# Learning a binding site one change at a time: a minibinder on a core-binding domain

The target is the core-binding (CB) domain-containing protein from Tautonia plasticadhaerens, and the sequence shown may be one domain of it. The binder is a minibinder of 65 residues, built from three helices.

Target sequence: MLVDLERKAERRKAGFIDGFTEAGRSPILGLMSDYLGDMKLGGRSERHRKDTERLLRIVIRECGFETLASLHATKLDKFLARLTSSARTKNTHRQAILGFANWCVRKGHLEFNPLGD

Starting binder sequence: SEKERVQKEALELAEFLRKVEKKSKNPEVADDAKYLAEKIEEEVGDMGPDLLRLFRTEAEEIINQ

Backbone model:
Amino acid sequence: MLVDLERKAERRKAGFIDGFTEAGRSPILGLMSDYLGDMKLGGRSERHRKDTERLLRIVIRECGFETLASLHATKLDKFLARLTSSARTKNTHRQAILGFANWCVRKGHLEFNPLGD
Amino acid sequence: SEKERVQKEALELAEFLRKVEKKSKNPEVADDAKYLAEKIEEEVGDMGPDLLRLFRTEAEEIINQ
Repeated sequence: MLVDLERKAERRKAGFIDGFTEAGRSPILGLMSDYLGDMKLGGRSERHRKDTERLLRIVIRECGFETLASLHATKLDKFLARLTSSARTKNTHRQAILGFANWCVRKGHLEFNPLGD
Repeated sequence: SEKERVQKEALELAEFLRKVEKKSKNPEVADDAKYLAEKIEEEVGDMGPDLLRLFRTEAEEIINQ
């Protein structure tokens, strides 16, 4: 009991509730916009950002990822299995959503990437 | 074959988008149509029915801007 309360207090001090921040409970498209904005500030080309946005919108829509809480590896795997395309095309979609999820971890919106590595 | 049919339909969609690019009076629609046609042309060698469906959905969104 006491140790569990101390752990919960530490997570709330760090801004996590149930493994994600308050920002992580907002619509995922707003976080996506922030991610693309950081890519621009980091010097990524307009074409690269447009390609990334397209891939993210596809994955988010097809998997039903409305918030960070809805990110699930099984849903991503099922979407990728439905694509009757090469492993290269599947990996392009996977890498786009993984990059976004990893960015969410770096920004403190997630404790860990729920889509794996 | 189904693959040849899907590839033909993908190229027809890209051609349609190229016409939208040239004829649209909305520069945002024209730019988006050009971009999507280019993406379809890049992916046509790896085109399956599900990927074509995704491209068709995107094309509809551009037209409905």

Every structure and every binding effect described here is computed, not measured.

The binder lies across a strongly charged part of the target. On the target's helices, Arg47, Lys50, Arg54, Arg61 and Arg82 supply positive charge, while Glu46, Asp51 and Glu62 supply negative charge. Among them sits a small greasy patch, Ile58 and Phe79. A loop, Leu83 to Ser86, forms one edge, with Arg88 and Thr89 just beyond it.

The starting binder meets this surface with its second and third helices and the loop between them. On helix 2, Asp32 pairs with Lys50, Glu38 with Arg47 and Lys39 with Asp51, while Tyr35 lies against Arg47, Lys50 and Arg54 and hydrogen-bonds to Asp51. In the loop, Asp46 hydrogen-bonds to Ser86 and Thr89. On helix 3, Leu54 covers the greasy patch, Phe55 rests on Arg54, and Glu58 forms a salt bridge with Arg54.

Each step below changes the best design so far, called the reference. The heading names the changes, so there is time to guess before reading on.

## Step 1: F55L

Replacing Phe55, on helix 3, with leucine is predicted to be strongly deleterious, and the reference stays as it is. The phenylalanine lies against the target's Arg54, whereas Leu55 hardly reaches it. Asp46, in the binder's loop, also loses its contact with Ser85. A likely reason is that leucine is smaller and has no aromatic face to lay against the arginine.

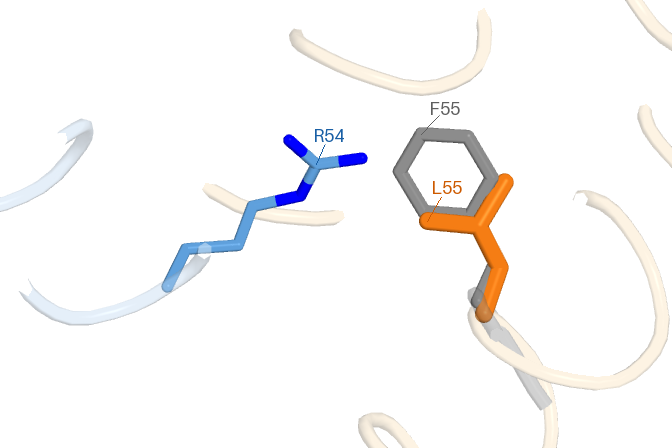
Close-up of F55L, with the old side chain in gray, the new one in orange and the target's Arg54 in blue. Here and below, any dashes link polar atoms that lie close in one sampled model; the description keeps to bonds found in a majority of the models.

## Step 2: Y35F, L54Q and T57L

This trio is expected to be a far weaker binder, so the reference is kept. The model finds no dependable placement for the variant, which leaves only the old contacts to reason from. Tyr35 touches Arg47, Lys50 and Arg54 and hydrogen-bonds to Asp51; phenylalanine has no hydroxyl with which to keep that bond. Leu54 sits on Ile58, Glu62 and Phe79, where glutamine would put a polar group against greasy neighbors. Thr57 only grazes Arg61. The first two changes look the more costly, but the step can't separate them.

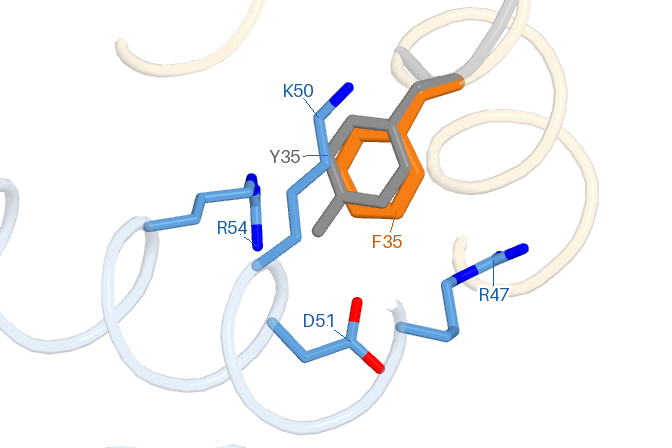
Close-up of Y35F, with the target's Arg47, Lys50, Asp51 and Arg54.

## Step 3: D32A, Y35F and D46E

Again there is a large predicted loss, and nothing is carried forward. No reliable pose comes back. In the reference, Asp32 forms a salt bridge with Lys50, which alanine, having no charge, can't replace. Y35F again removes the hydroxyl that bonds to Asp51. Asp46 touches Ser85 and Ser86 and hydrogen-bonds to Ser86 and Thr89; glutamate keeps the charge but is longer, which may not suit such a close fit. Which of the three matters most is unknown.

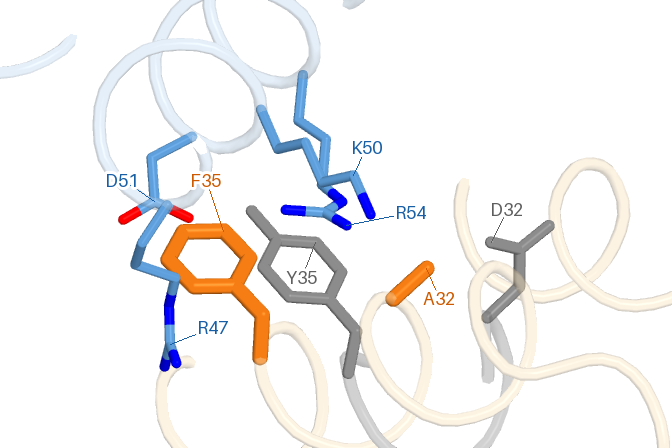
Close-up of Y35F and D32A, with the target's Arg47, Lys50, Asp51 and Arg54.

## Step 4: F55W and E58P

The pair is predicted to be strongly deleterious, and the reference doesn't move. Both positions are on helix 3, and both old side chains touch Arg54, Glu58 through a salt bridge as well as by contact. Proline has no charge to offer Arg54 and tends to disrupt a helix, so it is a plausible main cause. That leaves the tryptophan untested in its own right: it keeps an aromatic ring but is bulkier than phenylalanine. The variant's own pose is too uncertain to help.

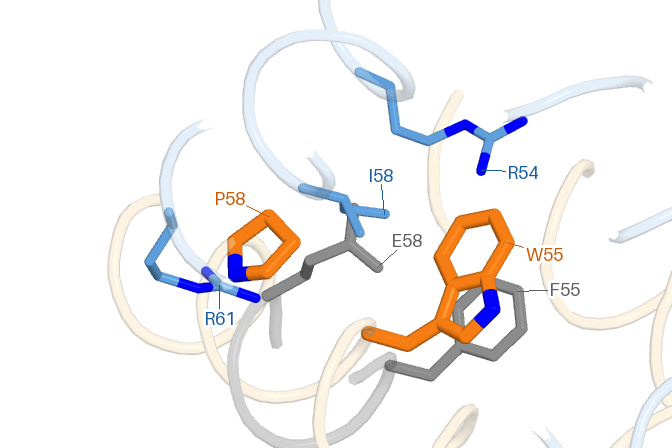
Close-up of E58P and F55W, with the target's Arg54, Ile58 and Arg61.

## Step 5: D46W and E58Y

These two changes are expected to give a much weaker binder, and the reference stands. Each swaps an acid for a large aromatic residue. At position 46 that gives up the carboxylate that hydrogen-bonds to Ser86 and Thr89; at position 58 it gives up the salt bridge with Arg54. Loss of negative charge beside polar and positive partners is a reasonable explanation, though the variant can't be placed with confidence and the two effects are mixed.

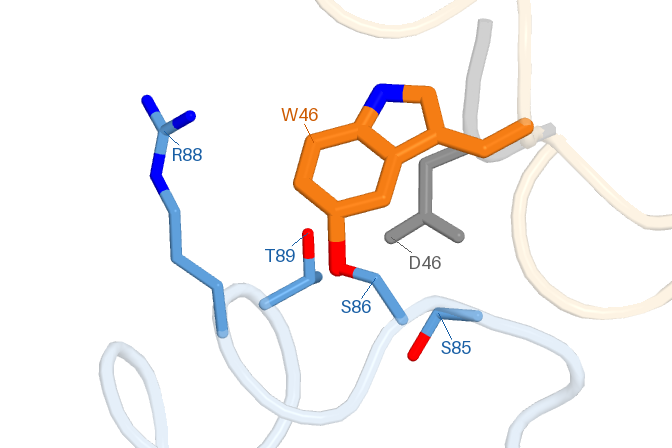
Close-up of D46W, with the target's Ser85, Ser86, Arg88 and Thr89.

## Step 6: D46G and L54H

A large predicted loss follows here too, and neither change is kept. Glycine has no side chain, so the contacts Asp46 makes with Ser85, Ser86 and Thr89 have nothing to replace them. Histidine at position 54 is more polar than the leucine that covers Ile58 and Phe79. Either could be harmful; the model offers no trustworthy pose to tell them apart.

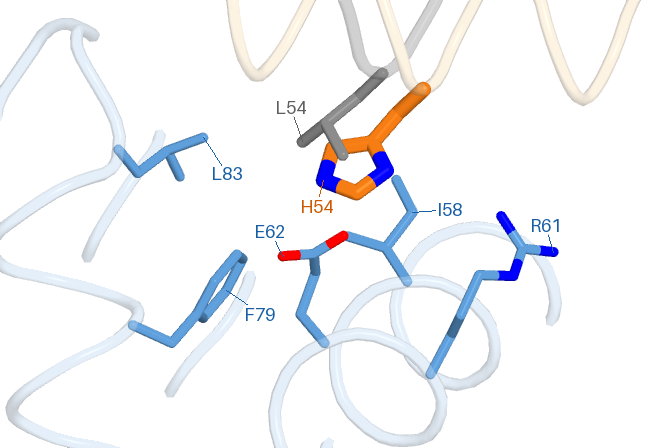
Close-up of L54H, with the target's Ile58, Arg61, Glu62, Phe79 and Leu83.

## Step 7: E21A

This single change on helix 1 is predicted to be beneficial, and E21A becomes part of the reference. Neither Glu21 nor Ala21 has a steady contact with the target, so the interface doesn't explain the gain. An effect within the binder itself is possible, but nothing here shows one.

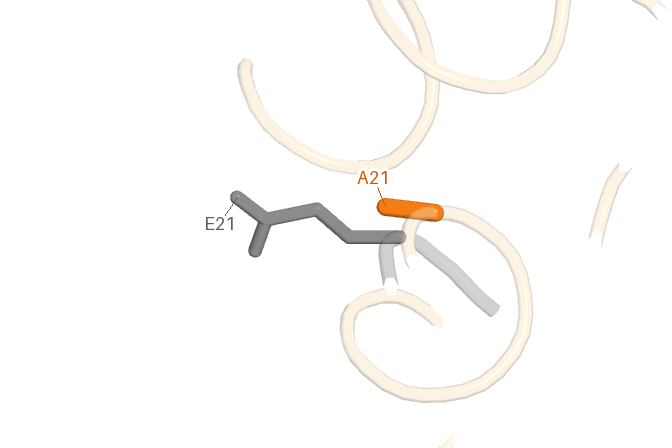
Close-up of E21A, where no target residue is near enough to be drawn.

## Step 8: K39L and L54R

The double change is predicted to be strongly deleterious, so the reference keeps Lys39 and Leu54. On helix 2, Lys39 forms a salt bridge with Asp51, although it also sits near the like-charged Arg47. Leucine can't make that bridge. On helix 3, L54R brings a positive charge to a greasy patch that has Arg61 and Arg82 nearby. Both changes look unfavorable on simple charge grounds, but no clear pose emerges and their shares remain unknown.

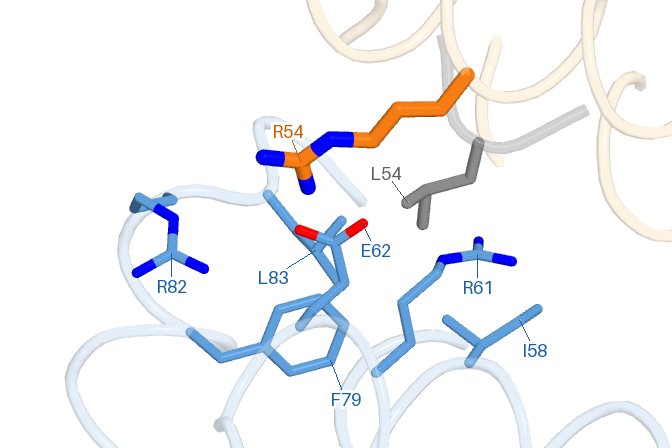
Close-up of L54R, with the target's Ile58, Arg61, Glu62, Phe79, Arg82 and Leu83.

## Step 9: D31L and E61D

Together these changes are expected to be a far weaker binder, and the reference is unchanged. This time the pose can be read. Asp61 keeps the salt bridge that Glu61 makes with the target's Arg61, while Leu31 leaves the edge of Lys50 and settles against Glu46. Elsewhere, Tyr35 loses its hydrogen bond to Asp51 and its contact with Arg54. A greasy residue beside a charged one is a poor match, which may make D31L the heavier burden, but the pair isn't separated.

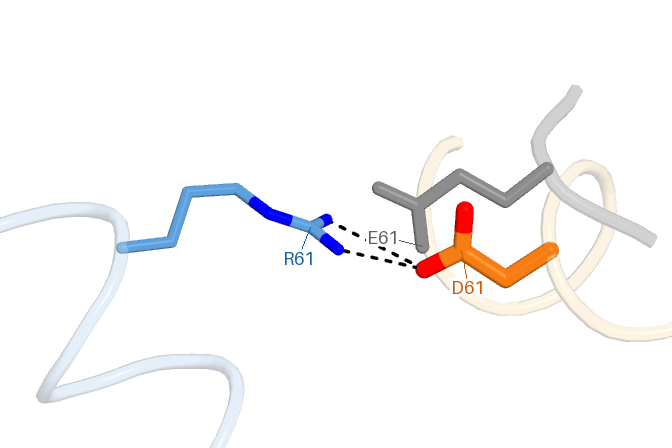
Close-up of E61D, with the target's Arg61.

## Step 10: D50E and I63V

There is a predicted gain, and both changes join E21A in the reference. At the start of helix 3, Asp50 lies against Arg82 and Leu83. Glu50 keeps those contacts and adds a salt bridge with Arg82, at the price of sitting near the like-charged Glu62. The longer acid probably reaches the arginine better. Val63 touches nothing on the target, so its part is unclear. Some contacts made by Asp46 and Leu54 drop away, yet the prediction still improves.

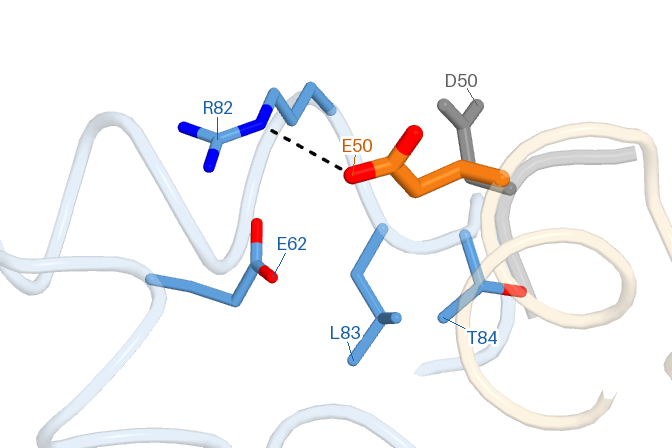
Close-up of D50E, with the target's Glu62, Arg82, Leu83 and Thr84.

## Step 11: D46W

Tested now without a partner, D46W is predicted to be strongly deleterious, and Asp46 stays. In the reference, Asp46 hydrogen-bonds to Ser86 and Thr89 and forms a salt bridge with Arg88. Trp46 still lies against Ser85 and Ser86 but makes none of those polar bonds. The disturbance spreads to helix 2, where Glu38 loses its salt bridge with Arg47. Bulk without charge seems a poor exchange at this spot.

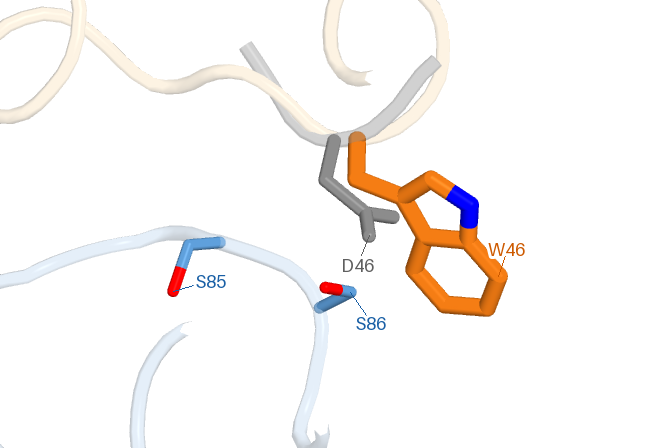
Close-up of D46W, with the old binder laid onto the new pose and the target's Ser85 and Ser86.

## Step 12: D31E and G48E

This pair is expected to be a stronger binder, and both changes enter the reference. Gly48, in the loop, touches nothing. Glu48 lies along Leu83, Thr84 and Ser85, and its side chain hydrogen-bonds to the backbone of Thr84 and Ser85. Glu31 merely comes near Glu46, a like charge that offers no obvious benefit. The new contacts therefore point to G48E as the likelier source of the gain, though D31E isn't tested separately.

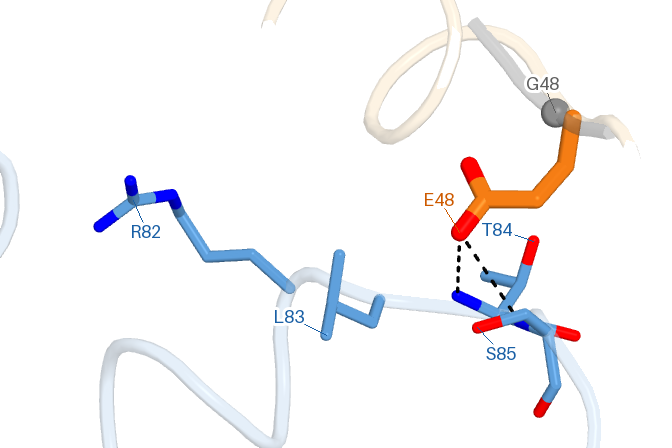
Close-up of G48E, with the target's Arg82, Leu83, Thr84 and Ser85.

## Step 13: K23E

Reversing the charge at position 23, on helix 1, is predicted to be neutral, and the reference keeps Lys23. Neither residue touches the target. Asp46 does lose several contacts in the new pose, including its hydrogen bond to Thr89, without a matching predicted loss. That is a useful caution: small shifts in the listed contacts don't always change the prediction.

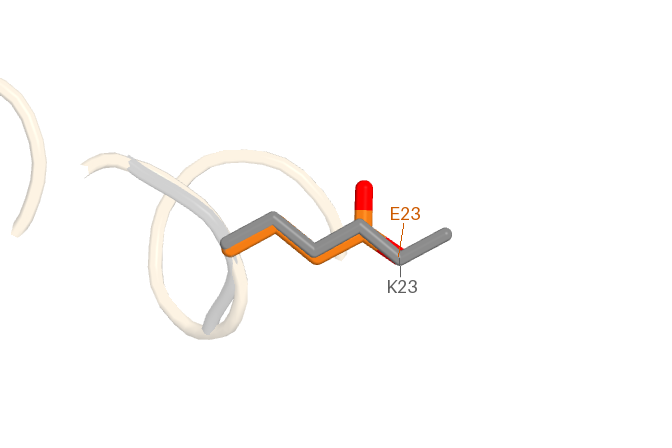
Close-up of K23E, with the old binder laid onto the new pose and no target residue near enough to be drawn.

## Step 14: E38H and E58D

A large predicted loss rules this pair out, and the reference remains. Glu38 forms a salt bridge with Arg47, and histidine lacks the negative charge needed to keep it. E58D is milder, since aspartate is still an acid, only shorter. That makes E38H the likelier culprit, but the model settles on no clear pose, and the pair alone can't prove it.

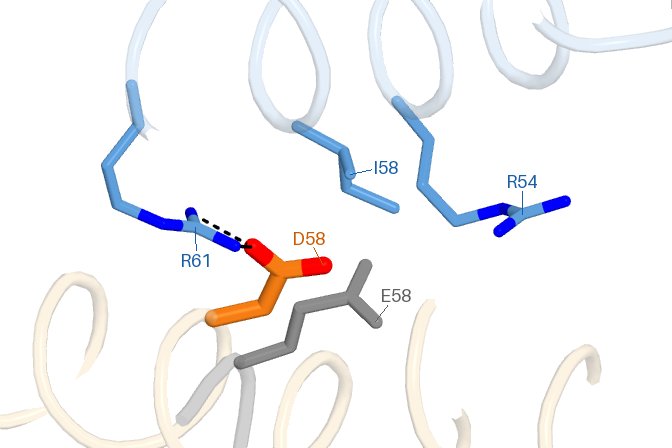
Close-up of E58D, with the target's Arg54, Ile58 and Arg61.

## Step 15: E50D

Returning position 50 to aspartate is predicted to be deleterious, a plain loss rather than a large one, so Glu50 stays. Asp50 still touches Leu83 but gives up both the contact and the salt bridge with Arg82. The shorter side chain probably falls short of the arginine. This isolates what step 10 could not: in this reference, glutamate is favored over aspartate at position 50.

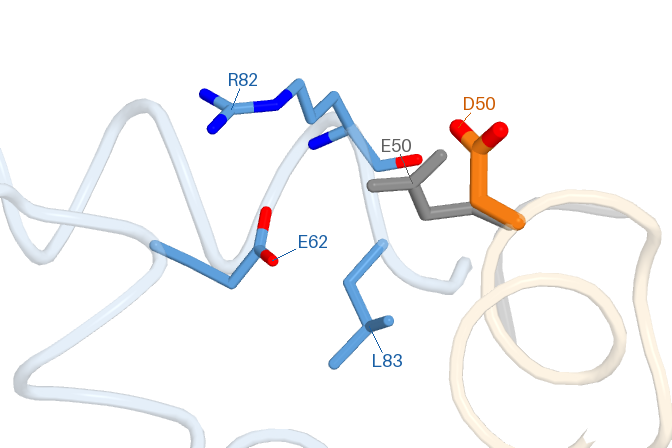
Close-up of E50D, with the target's Glu62, Arg82 and Leu83.

## Step 16: E50D and E61F

The pair is expected to be a weaker binder, again by a plain margin, and neither change is kept. Asp50 only grazes Arg82 and Leu83. Phe61 rests against the target's Arg61 but can't form the salt bridge that Glu61 makes. Since E50D alone already brings a loss, the separate effect of E61F stays open.

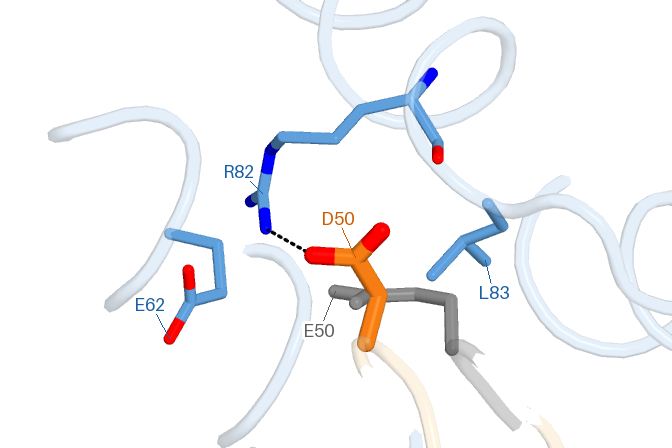
Close-up of E50D, with the target's Glu62, Arg82 and Leu83.

## Step 17: V6A, E28K and E58D

The three changes together bring a predicted gain, and all of them are carried into the reference. Ala6 and Lys28 have no steady contact with the target, as was true of Val6 and Glu28. Asp58 keeps the salt bridge with Arg54, adds one with Arg61 and still touches Ile58. The extra bridge may help, but the credit can't be assigned to any one change. E58D is at least tolerated here, which strengthens the suspicion that E38H does the damage in step 14.

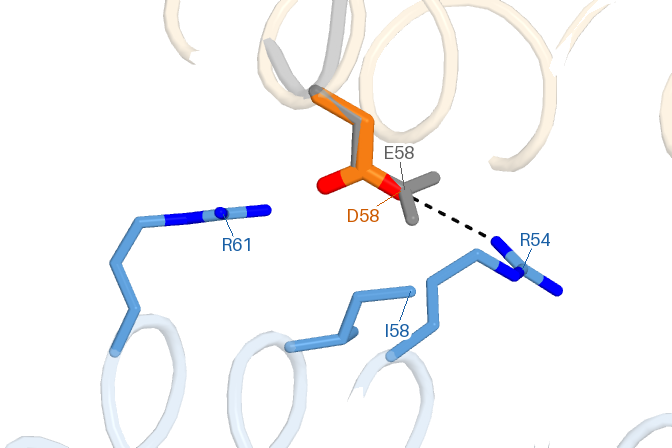
Close-up of E58D, with the old binder laid onto the new pose and the target's Arg54, Ile58 and Arg61.

## The final design

The design from step 17 is the best overall. It carries V6A, E21A, E28K, D31E, G48E, D50E, E58D and I63V, and it is predicted to be a far stronger binder than the starting design.

Final binder sequence: SEKERAQKEALELAEFLRKVAKKSKNPKVAEDAKYLAEKIEEEVGDMEPELLRLFRTDAEEIVNQ

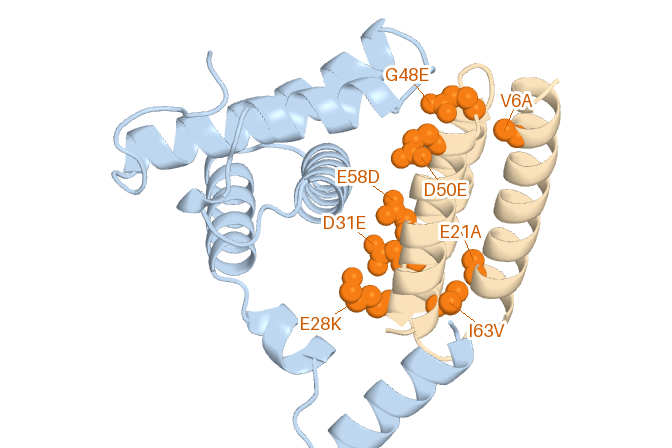
The whole final complex, with the target in pale blue, the binder in pale orange and the side chains that differ from the start as orange spheres.

## What this target wants from a binder

The predictions favor a binder that answers the target's arginines and lysine with well-placed acids. Glu50 is the best-supported case: it meets Arg82, and shortening it alone brings a predicted loss. Asp46 is next, because its polar contacts with the loop suit a small acid, and tryptophan alone is strongly unfavorable there; glycine and glutamate also appear only in losing combinations. Asp32 and Glu38, facing Lys50 and Arg47, are probably worth keeping as acids. At position 58 an acid is also favored, with aspartate acceptable, while proline and tyrosine appear only in large losses.

Two positions call for something other than an acid. Phe55 should stay aromatic and close to its present size, since leucine is clearly unfavorable and tryptophan was tried only beside a proline. Leu54 should stay greasy over Ile58 and Phe79: glutamine, histidine and arginine all coincide with large losses, though never alone. Tyr35, which combines a ring with a hydroxyl for Asp51, and Lys39, which pairs with Asp51, are also best left alone, with the same doubt.

The loop has room for a new contact, as Glu48 suggests beside Thr84 and Ser85. Away from the interface, changes can be neutral, as K23E is, or helpful, as E21A is, for reasons the contacts don't reveal. What the predictions advise against is removing charge where a salt bridge exists, placing polar or charged groups on the greasy patch, and trading a close polar fit for bulk.